Side-chain changes in a minibinder against a DUF4388 domain-containing protein

The surface that the binder covers is a patch of β-strands, hydrophobic at its centre and bordered by loops and charged side chains. It belongs to a DUF4388 domain-containing protein from unclassified Nitrospirota, and the binder is a helical minibinder of 92 residues. All structures and binding outcomes here are computed, and none has been measured.

Target sequence: MARIRSFADVLRELHEAKKSGQLFVLVLESSEDLIRIYLKNGEIYYVSYGSATGQDALDIVEYYTFDNATFVEGSTPPAGVVASNFQTEKFISLMAKADKKVRVP

Starting binder: SEAANLRAAEGSKRIAKQLLERIDADPELKRLFDRFKGGRKRIDLDNAPDDAIIEYPAYLILNLSRIADRSGSESIYDRVISILDEVLAANQ

The binder's third helix lies across the strands, placing L62 among target F24, L26 and L34, while its E55, R66 and D69 form salt bridges with target R36, D67 and R103, respectively. Each variant is made from the best design so far, called the template. Residues belong to the binder unless marked as the target's.

S1R/R40F changes the N-terminal serine, which grazes target T76, and a loop arginine that lies against target E32 and hydrogen-bonds to its backbone. The predicted binding outlook is negative. R1 only brushes target A79, and F40 has no steady partner. Although Y59 gains contacts with target S31 and E32, these may not repay the lost arginine.

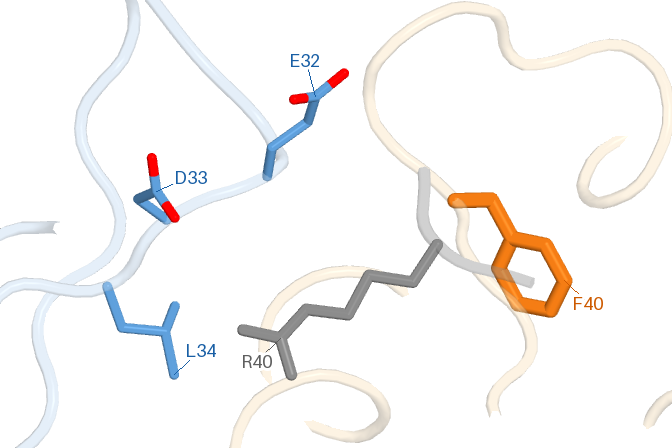
R40F beside target E32, D33 and L34, with the old side chain gray, the new one orange and target residues blue. Throughout, dashed lines are the polar contacts of just the one model drawn; the text counts only contacts that most of the models share.

A8G/D69P replaces a first-helix alanine near target S75 and the aspartate paired with target R103. For binding, the pair is predicted to be very harmful. The binder can no longer be placed reliably, plausibly because glycine and proline both destabilize helices.

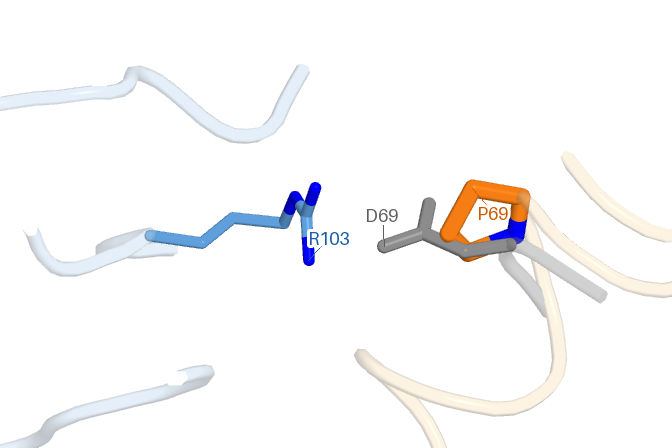
D69P beside target R103.

F36I alters a loop residue that rests against target S31. With this change, the modelled interaction is reinforced, and the variant becomes the template. I36 makes only glancing contact with that serine, so the contacts do not explain the gain.

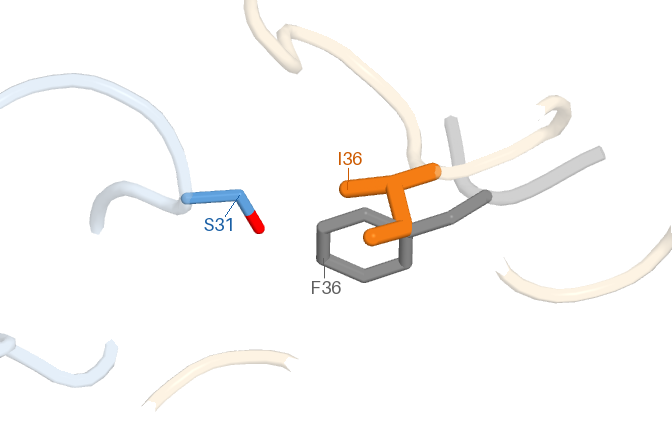
F36I beside target S31.

N63V replaces a third-helix asparagine that hydrogen-bonds to the backbone of target S31. Carrying it, the computed complex appears far less stable than the template's. V63 merely grazes target L26 and S31, and a salt bridge between D51 and target R36 disappears. Valine's side chain cannot hydrogen-bond, which probably leaves this target loop less well held.

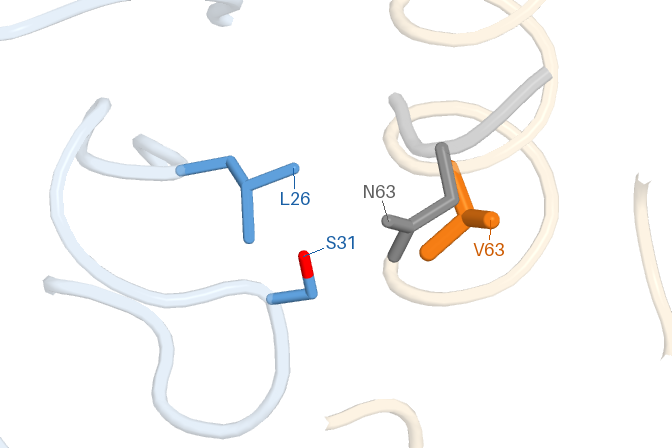
N63V beside target L26 and S31.

D51S shortens the third-helix aspartate that pairs with target R36 and touches target P78. For this variant, predicted binding is lower. S51 finds no lasting partner, N5 loses a hydrogen bond to target T76, and E55 parts from target L34. The missing negative charge is a likely cause.

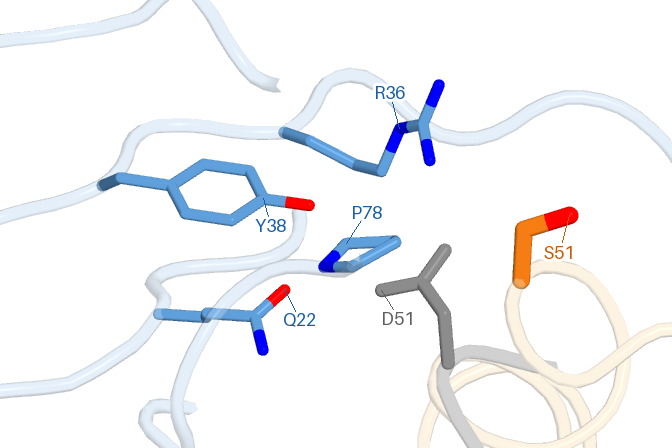
D51S with target Q22, R36, Y38 and P78.

R40L/N63F replaces the side chains that hydrogen-bond to the backbone of target E32 and S31. The computed outlook is strongly negative. No dependable arrangement of the complex emerges. The result fits a need for polar partners along this loop, though the two effects cannot be separated.

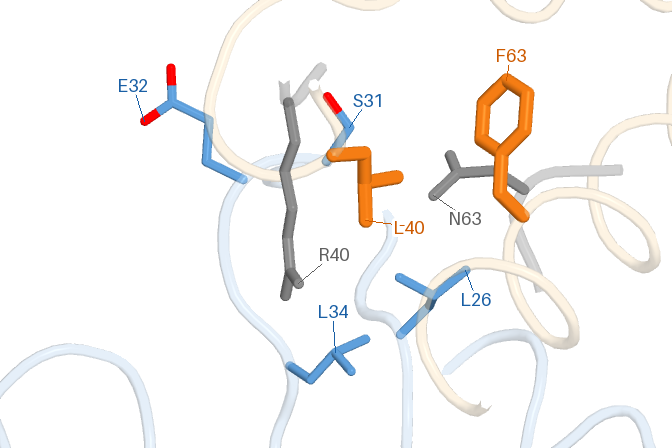
R40L/N63F with target L26, S31, E32 and L34.

S65R/D69N changes a third-helix serine that scarcely reaches target N68, along with the aspartate bridged to target R103. The pair is predicted to benefit binding and is carried forward. R65 lies along target N68 and P105 and hydrogen-bonds to the backbone of target A69, while N69 only skims target A2 and R103. The arginine's reach may outweigh the lost salt bridge, but neither change is tested alone.

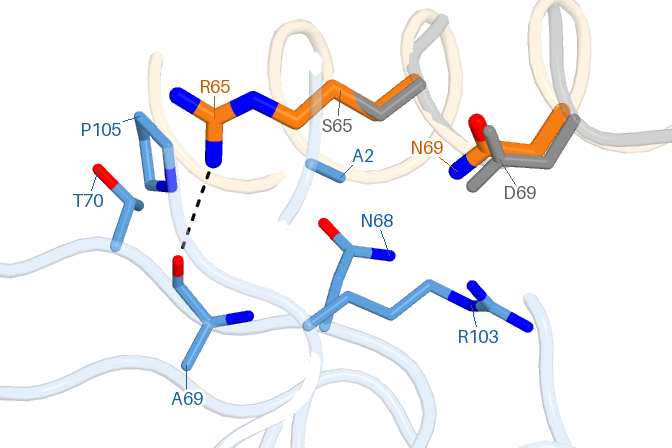
S65R/D69N with target N68, A69, R103 and P105.

N5Q/Y59F lengthens a first-helix asparagine that hydrogen-bonds to target T76 and P77, and removes the hydroxyl from a third-helix tyrosine lightly touching target S31, E32 and L34. Due to these changes, the modelled interaction is severely undermined. Q5 has no steady contact, F59 settles against target E32, and the hydrogen bonds from R66 to target S31 and from Y77 to target M1 are lost. Glutamine may carry its amide too far for the original bonds, although Y59F could also contribute.

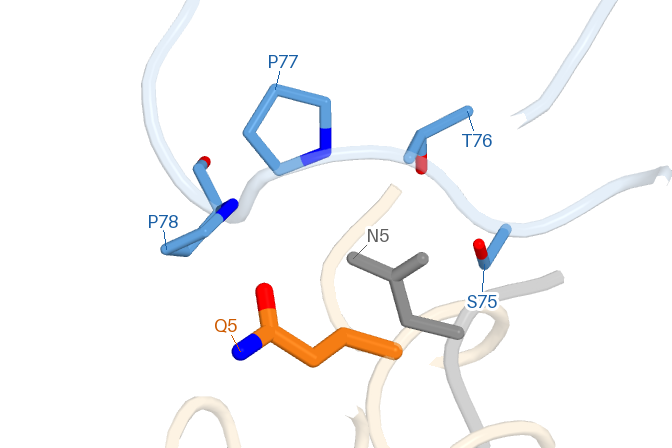
N5Q beside target S75, T76, P77 and P78.

A4E/S12G changes two first-helix residues, an alanine that grazes target G74 and a serine with no steady target contact. With both changes, the computed complex appears more stable, and this becomes the template. E4 only brushes target G74 and T76, G12 remains unengaged, and A8 loses its contact with target S75. Nothing in these contacts accounts for the improvement.

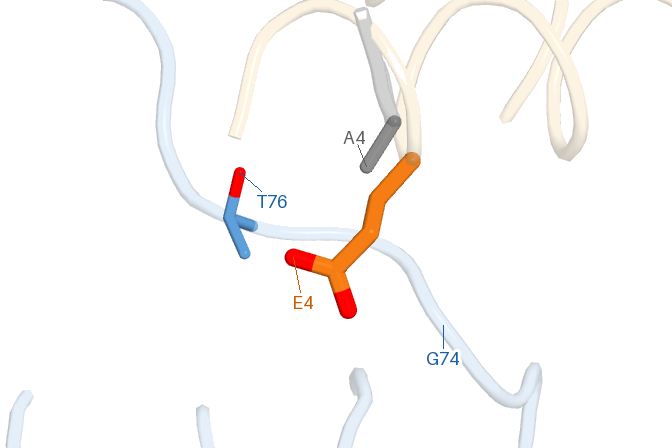
A4E beside target G74 and T76.

R70H replaces a third-helix arginine in marginal contact with target L28. Predicted binding is about steady, and the template is kept. H70 hydrogen-bonds to target R103, but a bond at this peripheral position seems to add little.

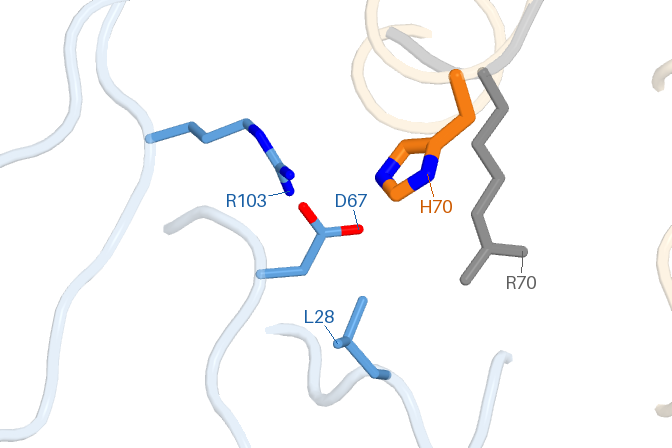
R70H with target L28, D67 and R103.

Y59F, now alone, changes the tyrosine that skirts target S31, E32 and L34. The predicted outlook is unfavorable. F59 rests on target E32 in place of R40, which now lies near the like charge of target R36. The D51 salt bridge and the bond from N5 to the backbone of target T76 are lost, suggesting that the hydroxyl helps to organize the interface indirectly.

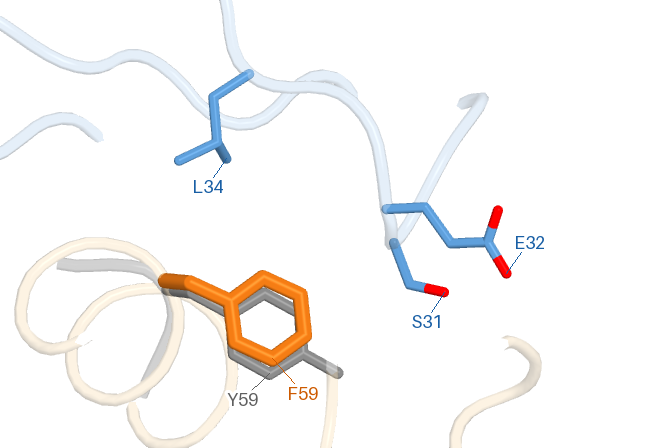
Y59F beside target S31, E32 and L34.

K37S/R70H changes a loop lysine that grazes target S31 and the arginine near target L28. For binding, the combination is expected to be harmful. S37 has no steady contact and H70 only faint ones, while R40 and R66 lose hydrogen bonds to target E32 and S31, respectively. Because R70H alone is about neutral, suspicion falls on K37S.

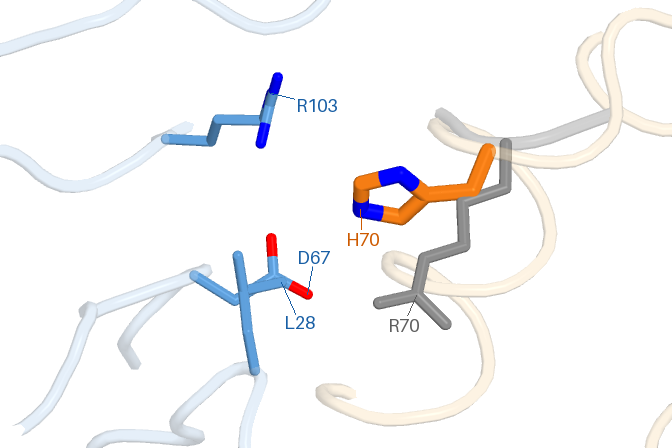
R70H, from K37S/R70H, with target L28, D67 and R103.

L32V/K37S changes the same lysine and a second-helix leucine that has no steady target contact. The modelled interaction is weakened as a result. Neither new residue engages the target, and R40 lets go of target E32. The lysine may help to position the loop bearing R40, though L32V could share the blame.

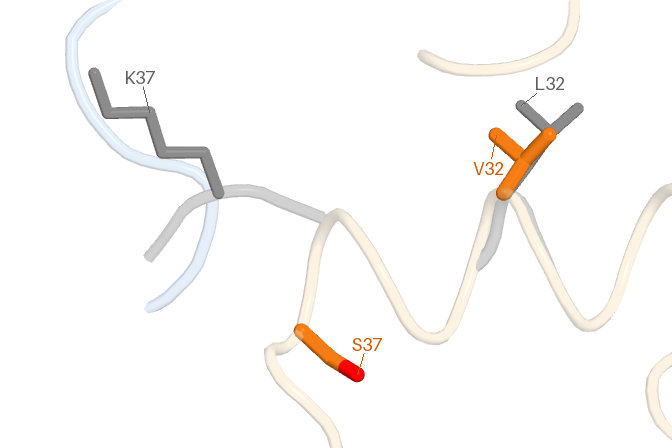
L32V/K37S, with the old binder laid onto the new pose and no target residue close enough to draw.

I36F/R70H restores the original phenylalanine where isoleucine brushes target S31, and again replaces the arginine near target L28. Carrying both, the computed complex appears less stable than the template's. The F36 backbone bonds to target S31 and H70 to target D67, but R66 loses its hydrogen bond and salt bridge to those same residues. The new bonds may come at R66's expense, and the result agrees with the earlier preference for I36.

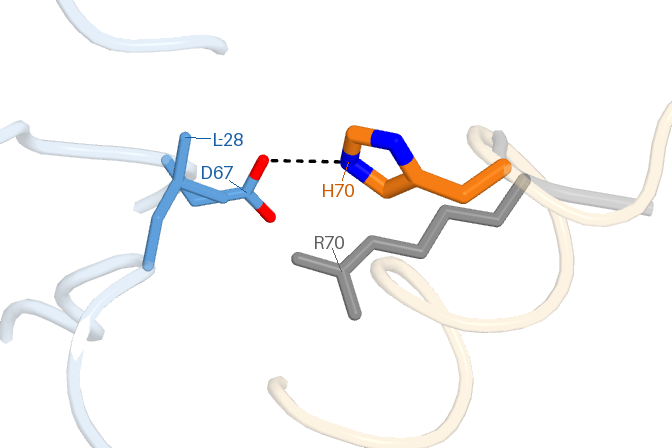
R70H, from I36F/R70H, beside target L28 and D67.

N5Q/K37S changes the asparagine that bonds to both backbone and side chain of target T76, together with the lysine near target S31. For this pair, predicted binding is much lower. Q5 keeps only the side-chain bond, S37 grazes target S31 and E32, and the links from S1 to target T76 and from D51 to target R36 vanish. Both variants containing Q5 fare very poorly, which suggests that the shorter amide fits better.

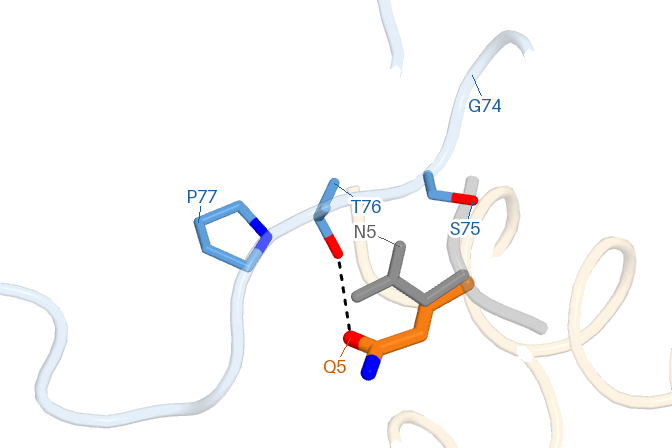
N5Q beside target G74, S75, T76 and P77.

Y77R replaces a fourth-helix tyrosine that leans on target M1 and hydrogen-bonds to the backbone of target A2. The computed outlook is roughly neutral, and the template stays. R77 makes no steady contact, while E4 settles against target G74. Contacts with the target's N-terminus may therefore be worth little.

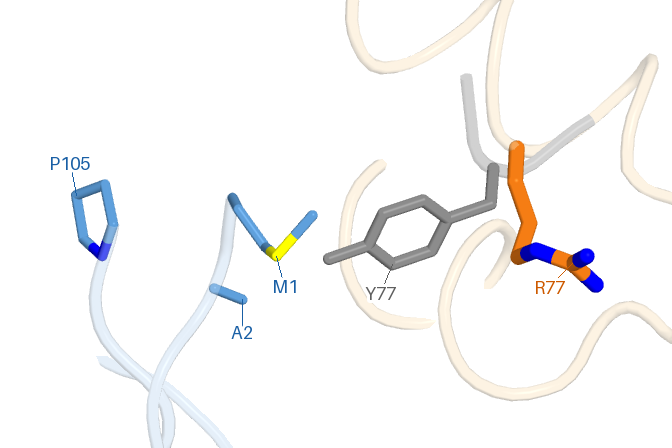
Y77R with target M1, A2 and P105.

K37S/S82A changes the lysine beside target S31 and a fourth-helix serine with no steady target partner. The effect on binding is predicted to be harmful. Neither new residue holds the target, and R40 trades its bond to the backbone of target E32 for a salt bridge with that residue. The backbone bond may be the more useful of the two.

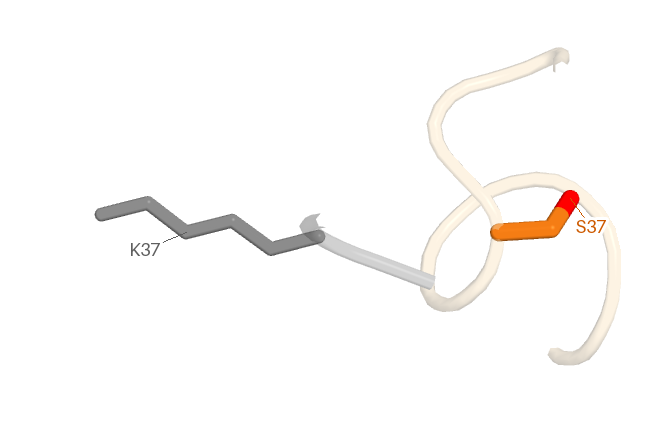
K37S, with the old binder laid onto the new pose and no target residue close enough to draw.

The best design carries A4E/S12G/F36I/S65R/D69N. It is predicted to bind far better than the starting binder, and its interface is modelled with confidence.

Final binder: SEAENLRAAEGGKRIAKQLLERIDADPELKRLFDRIKGGRKRIDLDNAPDDAIIEYPAYLILNLRRIANRSGSESIYDRVISILDEVLAANQ

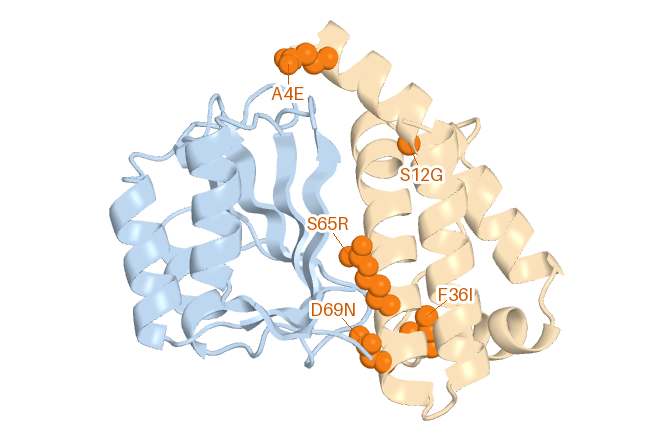
The whole final complex, with the target pale blue, the binder pale orange and the side chains that differ from the start as orange spheres.

The predictions favor a helix laid across the target's hydrophobic patch and secured by polar side chains. A58 and L62 cover the patch, flanked by E55 and R66 paired with target R36 and D67, although none of these positions is varied. Around them, the models prefer aspartate at binder position 51 for target R36, asparagine at 63 for the backbone of target S31 and, on evidence from paired changes, arginine at 40 for target E32 and asparagine at 5 for target T76. A long R65 reaching target N68, A69 and P105 is favored together with N69.

I36, Y59, the E4/G12 pair and probably K37 are also preferred despite little direct contact, whereas binder positions 70 and 77 each tolerate the one replacement tried. The predictions argue against hydrophobic residues where a side chain bonds to the target's backbone, against lengthening N5, and probably against proline in the third helix.